The target was an SRCR domain-containing protein from Bacteroidota.

Target sequence: MLLKLFIMISILSKPFINSCEVNQDSCILIVHFKSKKCGFINIYREQIIFQFSCGWNNIGKGALNIGEVSFNYENGQLLIYKISNHKKILALKCDENVYRIAFDFISGTK

Starting antibody Fv, with its heavy chain (HC) and light chain (LC) each numbered sequentially: VH: QVQLQESGPGLVKPSQTLSLTCSFSGFSLSTYNMGVGWIRQPSGKGLEWLAHISYDDKKYYNPSLKSRLTISKDTSKNQVSLKITSVTAADTAVYFCARLEVFVKFFDSWGQGTLVTVSS VL: DIQMTQSTSSLSASVGDRVTITCRASQSIGTDLNWYQQKPGKAVKLLIYWAKFLFSGVPSRFSGSGSGTDYTLTISSLQQEDFATYFCQQSYSSPFTFGQGTKLEIK

The predicted pose of the binder on its target:
Amino acid sequence: MLLKLFIMISILSKPFINSCEVNQDSCILIVHFKSKKCGFINIYREQIIFQFSCGWNNIGKGALNIGEVSFNYENGQLLIYKISNHKKILALKCDENVYRIAFDFISGTK
Amino acid sequence: QVQLQESGPGLVKPSQTLSLTCSFSGFSLSTYNMGVGWIRQPSGKGLEWLAHISYDDKKYYNPSLKSRLTISKDTSKNQVSLKITSVTAADTAVYFCARLEVFVKFFDSWGQGTLVTVSS
Amino acid sequence: DIQMTQSTSSLSASVGDRVTITCRASQSIGTDLNWYQQKPGKAVKLLIYWAKFLFSGVPSRFSGSGSGTDYTLTISSLQQEDFATYFCQQSYSSPFTFGQGTKLEIK
């Protein structure tokens, strides 16, 4: 009873991104956990600035230069890798349409 | 390109109300993450944060001046206004408006400032 | 209110020098510290946010460090355009407060 419910809650309760707010010089991703805002990933033309505290295993604060990272979308997740060593920097559940908006903003593609 | 420009009266008499307008372009206060704040600098002195208003219409005031300050926005005109009542010579300063990024809380684009002198 | 103190009001240096400017908070502010550059008649520029991160377009000769109450801004090789006044600002809590400024002058 308790173990089965705990496992299901843990599996289904992951941080996620479901919106991107675009301004002329930024695209703002809000990170949610358990129906509450718990952080942000702000994408600017040259930098990404992020801070989130989404449960005890999903904590981050920092900045990345756009030219030093690559973006990908796999298995329902936004993935950010460091180009120089292919290390995964961020992996967050994300709606595909939101990823596409963020990617288009970063690439300058219309 | 983000640009901000202050406009004000230049000269104001003591006890009157000082009204300032910040006109900006290159971003909108109707969308998430942005605010506009007012900072002043008396001649040869440091910077003093006065107030800001964020995209969600929340208003924040320096407690030392709160009773005299009113900030407002007109999102359709890309303008933010500040009023300071009952001015004295201590309110003589250059007044800046600046864009606030509301999550990290930095002022990343500033106007060039407008001088306001309070004199009899 | 959190008071920010820049103990040096004026600093003389030559082009090519390494320069360090300090800032102290009256209580711990973690890494919620920004640095700005001001030149007379010019718009203020953001240099550093969260104590150490370089804002977009700021030259790599600028760097920041510190956590808690003590912070530094360093210019590794001073250029002519770097003669200005530098302010720290805490973003930890309202009201936002600035240091008094450190004016960097030509020796």

Binding was never measured, and all structures and outcomes described here are computed predictions.

The first variant put leucine in place of LC Trp50, a CDR-L2 residue whose indole lay against target Phe40, Ile49, Phe50, Gln51, Lys61 and Gly62. Predicted affinity was far lower, and the starting Fv remained the working design. The complex could not be modelled reliably, so the leucine's contacts were unknown. A smaller, branched side chain probably could not cover the surface spanned by the broad, flat ring system.

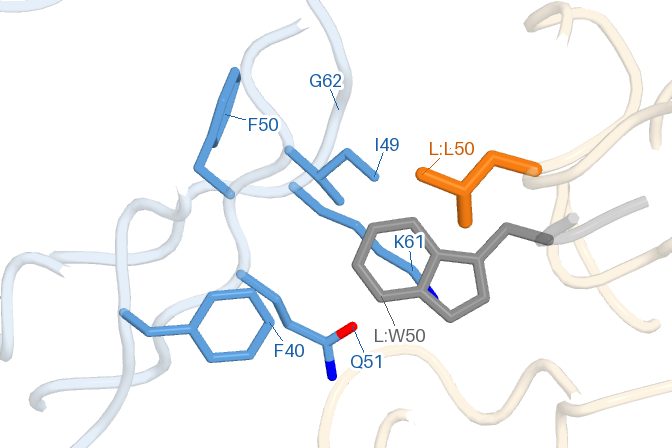
Leucine (orange) in place of LC Trp50 (gray), with target Phe40, Ile49, Phe50, Gln51, Lys61 and Gly62 in blue. Each close-up shows one of several predicted models, with close polar atoms joined by dashes; the text goes by what most predictions agree on, which may be fewer bonds.

Phenylalanine was next tried in place of LC Leu54, which hydrogen-bonded to target Gln47 through its backbone. The substitution was predicted to be neutral and was not kept. The phenylalanine only grazed Gln47, and a hydrogen bond from HC Asn33 to target Asn23 disappeared. The added ring apparently found little surface to bury.

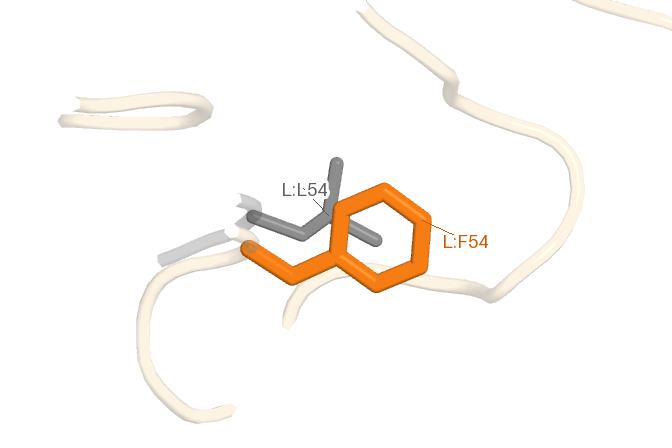
Phenylalanine in place of LC Leu54, with no target residue near enough to show.

In CDR-H3, tyrosine took the place of HC Phe103, which rested on target Ile30 and Phe40. Predicted affinity hardly moved, and phenylalanine stayed. The tyrosine kept Phe40 but left Ile30, while hydrogen bonds from HC Tyr32 to target Lys37 and from HC Asn33 to target Asn23 were lost. The hydroxyl seemed to offer this hydrophobic patch no net benefit.

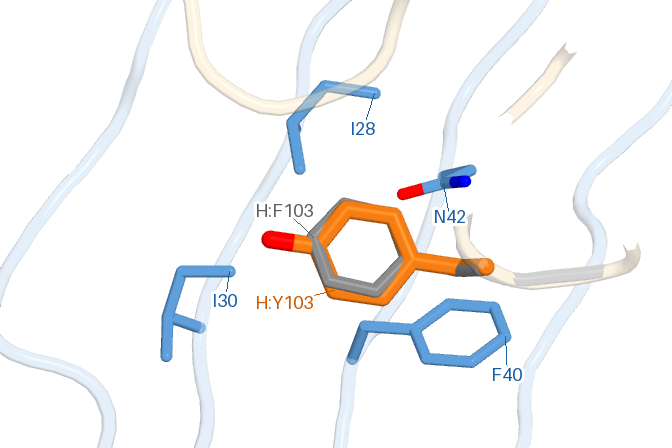
Tyrosine in place of HC Phe103, beside target Ile28, Ile30, Phe40 and Asn42.

Histidine was introduced in place of LC Tyr49, a framework residue that hydrogen-bonded to target Gln47 and contacted target Ile49 and Ala63. A large predicted loss followed, and the variant was dropped. No dependable binding geometry emerged, but the smaller, more polar imidazole was plausibly a poor partner for those aliphatic side chains.

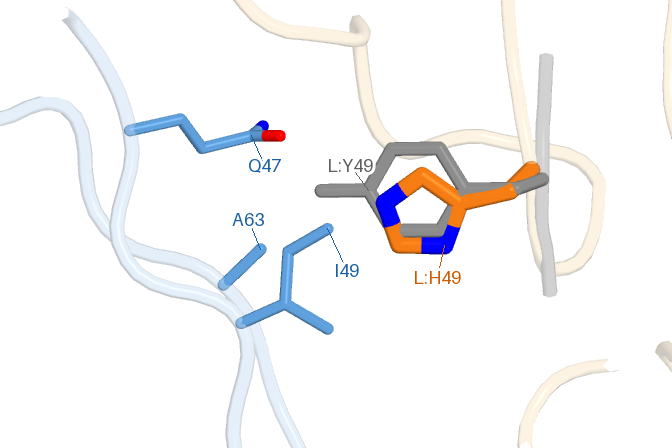
Histidine in place of LC Tyr49, with target Gln47, Ile49 and Ala63.

The next variant combined glutamine in place of HC Met34 with leucine in place of HC Phe103. The methionine, in CDR-H1, had only brushed target Asn23, Asp25 and Ser26, whereas the phenylalanine sat against target Ile30 and Phe40. The pair was predicted to be beneficial, and both substitutions entered the working design. HC Gln34 made no persistent target contact, and HC Leu103 retained only Phe40. The hydrogen bonds from HC Tyr32 and Asn33 again disappeared. These contacts did not explain the gain, and neither substitution could be credited alone.

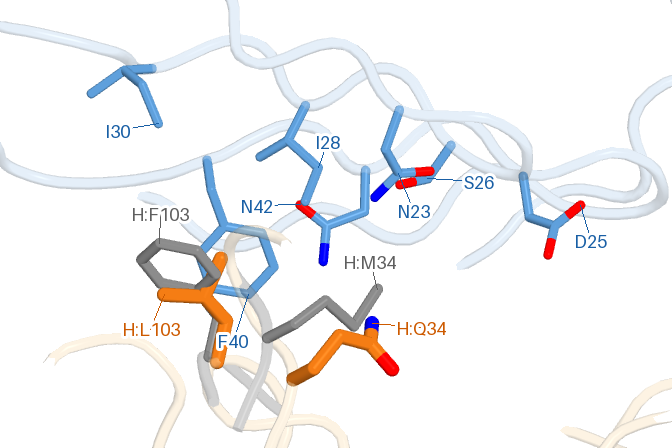
Glutamine in place of HC Met34 and leucine in place of HC Phe103, with target Asn23, Asp25, Ser26, Ile28, Ile30, Phe40 and Asn42.

Histidines were then put in place of both HC Tyr32 and LC Ser56. The tyrosine lay across target Glu21, Ile28 and Ile30, and the serine touched and hydrogen-bonded to target Glu46. Predicted affinity was lower, so neither was retained. HC His32 hydrogen-bonded to Glu21 but lost the isoleucines, while LC His56 preserved the Glu46 interactions and also reached target Gln47. Trading hydrophobic burial for a polar bond may have been costly, although the two substitutions could not be judged separately.

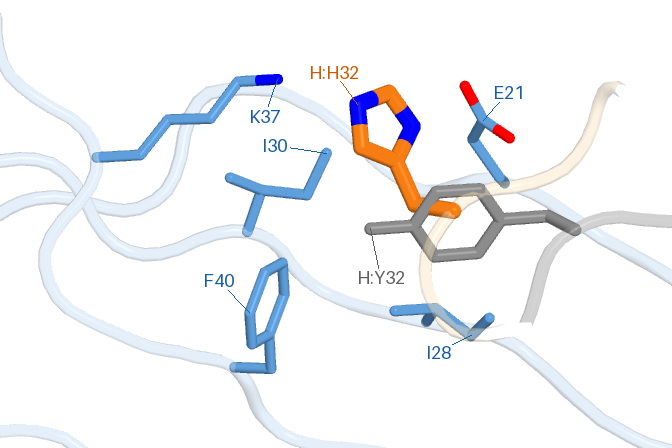
Histidine in place of HC Tyr32, among target Glu21, Ile28, Ile30, Lys37 and Phe40.

Serine in place of HC Thr31 removed a methyl group from a CDR-H1 residue that leaned on target Asn23. This gave a predicted gain and was carried forward. The serine made only glancing contact with Asn23, and no new interaction accounted for the result. An unbranched side chain may simply have let the loop settle more easily.

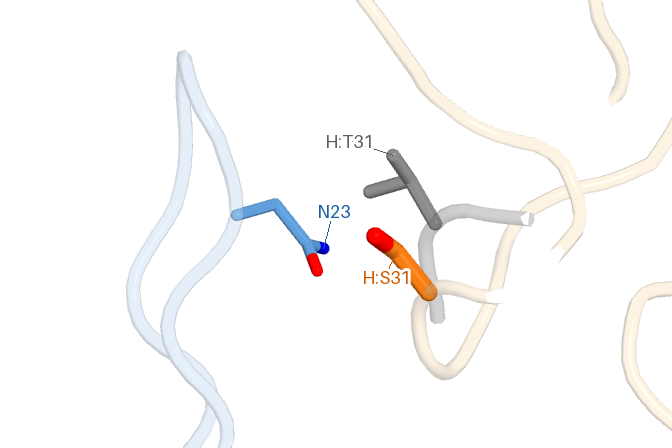
Serine in place of HC Thr31, next to target Asn23.

Another variant carried asparagine in place of LC Tyr49, which at this stage contacted target Gln47, Ile49 and Ala63 and still hydrogen-bonded to Gln47. It was predicted to be strongly deleterious and was discarded. As with histidine, the antibody could not be placed on the target with confidence. A short amide can form hydrogen bonds, but it presumably lacked the reach and nonpolar surface needed here.

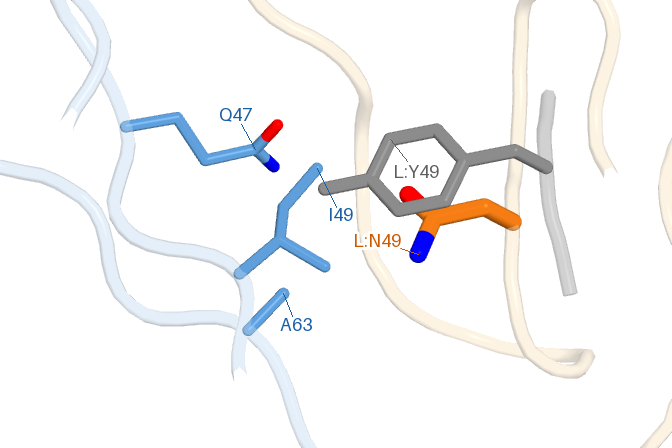
Asparagine in place of LC Tyr49, with target Gln47, Ile49 and Ala63.

Tryptophan in place of HC Leu103 was paired with methionine in place of LC Phe55. The leucine contacted target Phe40, and the phenylalanine scarcely reached target Gln47. The result was a predicted loss, leaving the working design as it was. Each new residue reproduced its predecessor's contact, while packing against Gln47 shifted from LC Tyr49 to LC Ser56. The indole thus added bulk without finding new partners, but the contacts did not reveal which substitution was responsible.

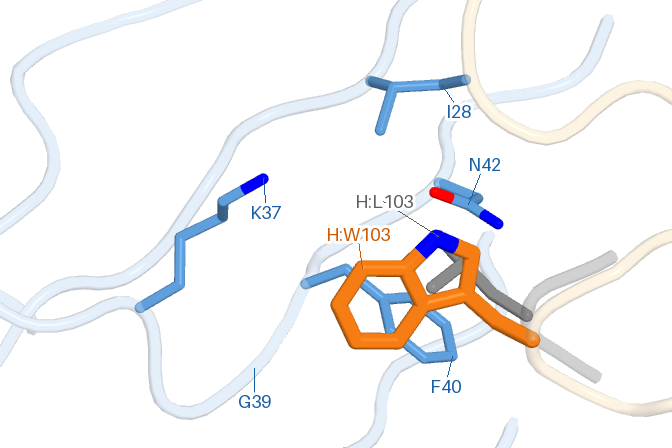
Tryptophan in place of HC Leu103, near target Ile28, Lys37, Gly39, Phe40 and Asn42.

Tryptophan in place of HC Tyr32 came together with phenylalanine in place of HC Val104. In the working design, the tyrosine covered target Glu21, Ile28 and Ile30, made a backbone hydrogen bond to target Asn23 and had regained its bond to target Lys37. The valine touched target Phe40. Predicted affinity fell steeply, and the pair was rejected. HC Trp32 spread onto target Ser19, Cys20 and Phe40 and exchanged the earlier hydrogen bonds for a backbone bond to Glu21. HC Phe104 left Phe40 for target Asn42, Ile49, Phe50 and Gln51, and LC Thr31 lost its hydrogen bond to target Lys61. Broader contact did not mean a better fit, perhaps because one or both larger rings displaced the surrounding loops.

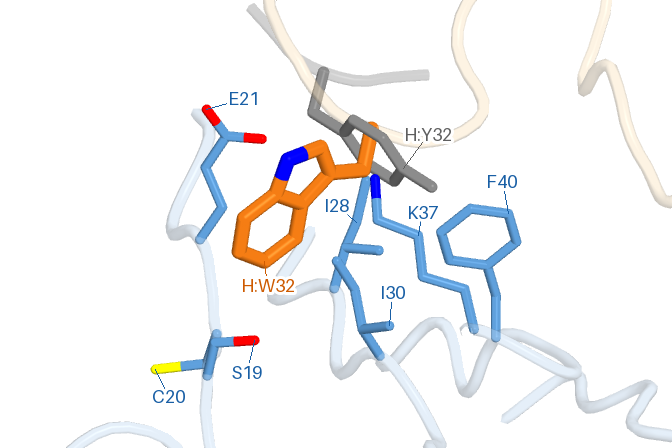
Tryptophan in place of HC Tyr32, with target Ser19, Cys20, Glu21, Ile28, Ile30, Lys37 and Phe40.

Phenylalanine alone in place of HC Tyr32 removed the hydroxyl from the residue that bonded to target Lys37 and covered target Glu21, Ile28 and Ile30. The change was predicted to be neutral and was not adopted. The ring kept its packing, and the backbone bond to target Asn23 survived. The Lys37 bond vanished, and LC Trp50 drew away from target Gln51 and Gly62. The hydroxyl therefore appeared dispensable.

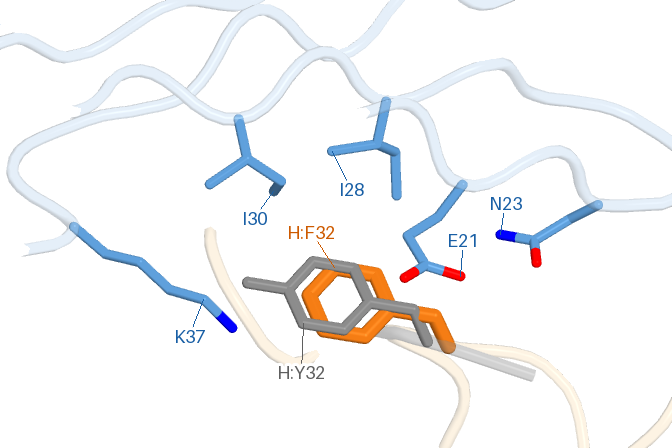
Phenylalanine in place of HC Tyr32, with target Glu21, Asn23, Ile28, Ile30 and Lys37.

Serine was tried in place of HC Gly26, a CDR-H1 residue in marginal contact with target Gln24. With predicted affinity essentially unchanged, glycine was retained. The serine engaged Gln24 no more closely, suggesting that the position was too peripheral for a small side chain to matter.

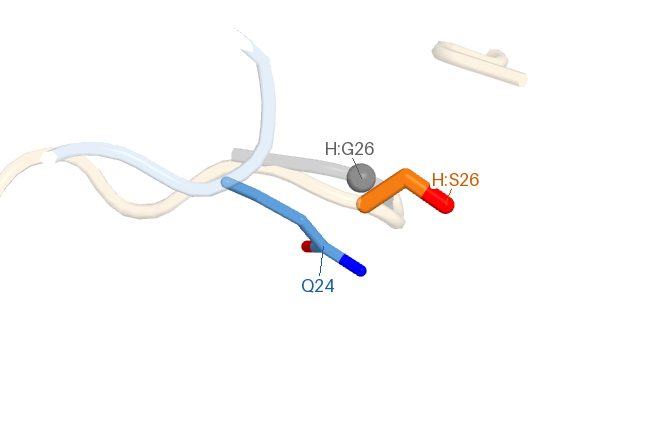
Serine in place of HC Gly26, near target Gln24.

Phenylalanine was then put in place of LC Tyr49, whose partners were still target Ile49, Ala63 and the hydrogen-bonded Gln47. Predicted affinity was higher, and the substitution joined the working design. The ring held the same neighbours without the hydrogen bond. Nearby, LC Ser56 shifted its packing from target Glu46 to Gln47 and formed a backbone hydrogen bond there, LC Phe53 gained target Lys61, and LC Trp50 lost target Gly62. Taken with the histidine and asparagine variants, this suggested that the site favored a hydrophobic ring, and that Gln47 could find its polar partner in the adjacent loop.

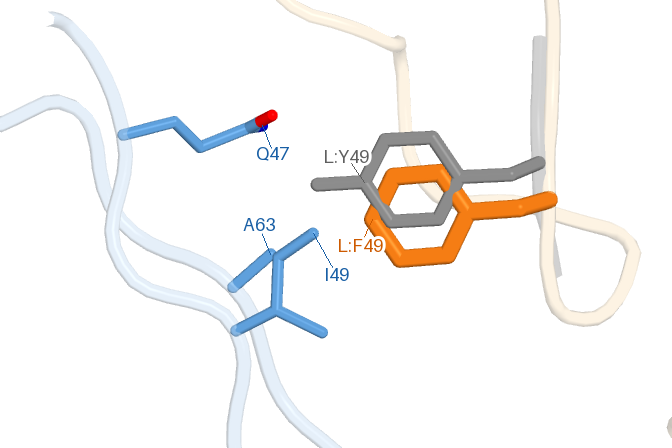
Phenylalanine in place of LC Tyr49, with target Gln47, Ile49 and Ala63.

Isoleucine in place of HC Tyr32 was combined with leucine in place of LC Ser56. The tyrosine lay on target Glu21, Ile28 and Ile30 with a backbone bond to target Asn23, and the serine held target Gln47. This variant showed a large predicted loss and was set aside. HC Ile32 kept the packing partners, but its backbone bond moved to Glu21. LC Leu56 gave up Gln47 to lie against target Glu46, and HC Glu101 lost its hydrogen bond to target Tyr44. Removing the flat ring, placing a nonpolar group beside a carboxylate, or both could have contributed.

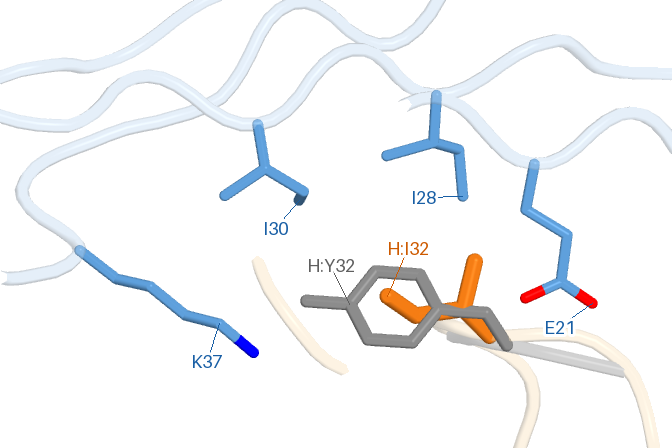
Isoleucine in place of HC Tyr32, beside target Glu21, Ile28, Ile30 and Lys37.

Phenylalanine in place of HC Tyr32 recurred, now alongside LC Phe49, with the tyrosine still resting on target Glu21, Ile28 and Ile30. Neither a gain nor a loss was predicted, and tyrosine stayed. Both the packing and the backbone bond to target Asn23 were preserved, supporting the inference that the ring mattered more than its hydroxyl.

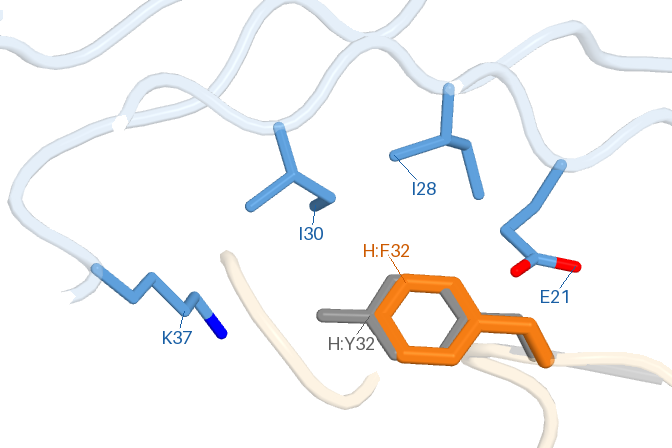
Phenylalanine in place of HC Tyr32, among target Glu21, Ile28, Ile30 and Lys37.

Glutamine in place of HC Glu101 removed the charge from a CDR-H3 residue that hydrogen-bonded to target Asn42 and Tyr44. The substitution was predicted to be neutral and was not carried forward. The glutamine lost those bonds and only skimmed Tyr44, but HC Arg99 and Asp108 now hydrogen-bonded to that tyrosine, and HC Leu103 reached target Ile28. Neighbouring residues may have compensated for the lost interactions.

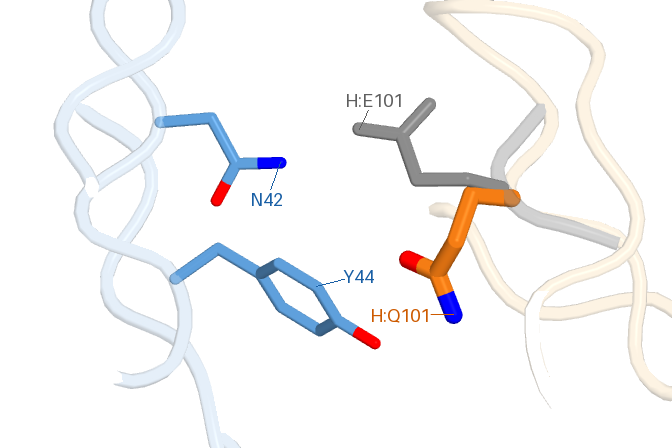
Glutamine in place of HC Glu101, with target Asn42 and Tyr44.

The best design carried serine in place of HC Thr31, glutamine in place of HC Met34, leucine in place of HC Phe103 and phenylalanine in place of LC Tyr49. Its predicted affinity was far higher than that of the starting Fv, and its interface was modelled with confidence.

Final sequence: VH: QVQLQESGPGLVKPSQTLSLTCSFSGFSLSSYNQGVGWIRQPSGKGLEWLAHISYDDKKYYNPSLKSRLTISKDTSKNQVSLKITSVTAADTAVYFCARLEVLVKFFDSWGQGTLVTVSS VL: DIQMTQSTSSLSASVGDRVTITCRASQSIGTDLNWYQQKPGKAVKLLIFWAKFLFSGVPSRFSGSGSGTDYTLTISSLQQEDFATYFCQQSYSSPFTFGQGTKLEIK

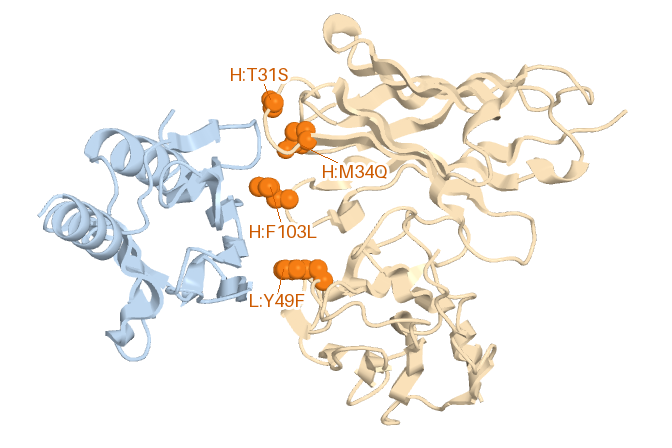
The whole final complex, with the target in pale blue, the antibody in pale orange and the side chains that differ from the start as orange spheres.

Against this target, the predictions favored aromatic rings over its nonpolar strand residues. These were tryptophan at LC 50, spanning target Phe40, Ile49 and their neighbours; phenylalanine at LC 49, over target Ile49 and Ala63; and tyrosine or phenylalanine at HC 32, over target Ile28 and Ile30. LC Phe53 and HC Phe106 extended this packing but were never varied. Around target Phe40, the best design used the modest aliphatic side chains of HC Leu103 and Val104, although the leucine's predicted benefit was seen only together with HC Gln34. Beside target Asn23, serine was preferred to threonine at HC 31.

Polar contacts framed this core. They included untested salt bridges from HC Arg99 to target Asp25 and from LC Asp32 to target Lys61, and backbone hydrogen bonds from LC Leu54 and Ser56 to target Gln47. The hydroxyls of HC Tyr32 and LC Tyr49 and the charge of HC Glu101 appeared expendable. The predictions argued most clearly against shrinking LC 50 to leucine or putting a smaller polar residue at LC 49. On the weaker evidence of paired substitutions, they also disfavored histidine, isoleucine or tryptophan at HC 32, tryptophan at HC 103, phenylalanine at HC 104, methionine at LC 55 and bulkier replacements for LC Ser56.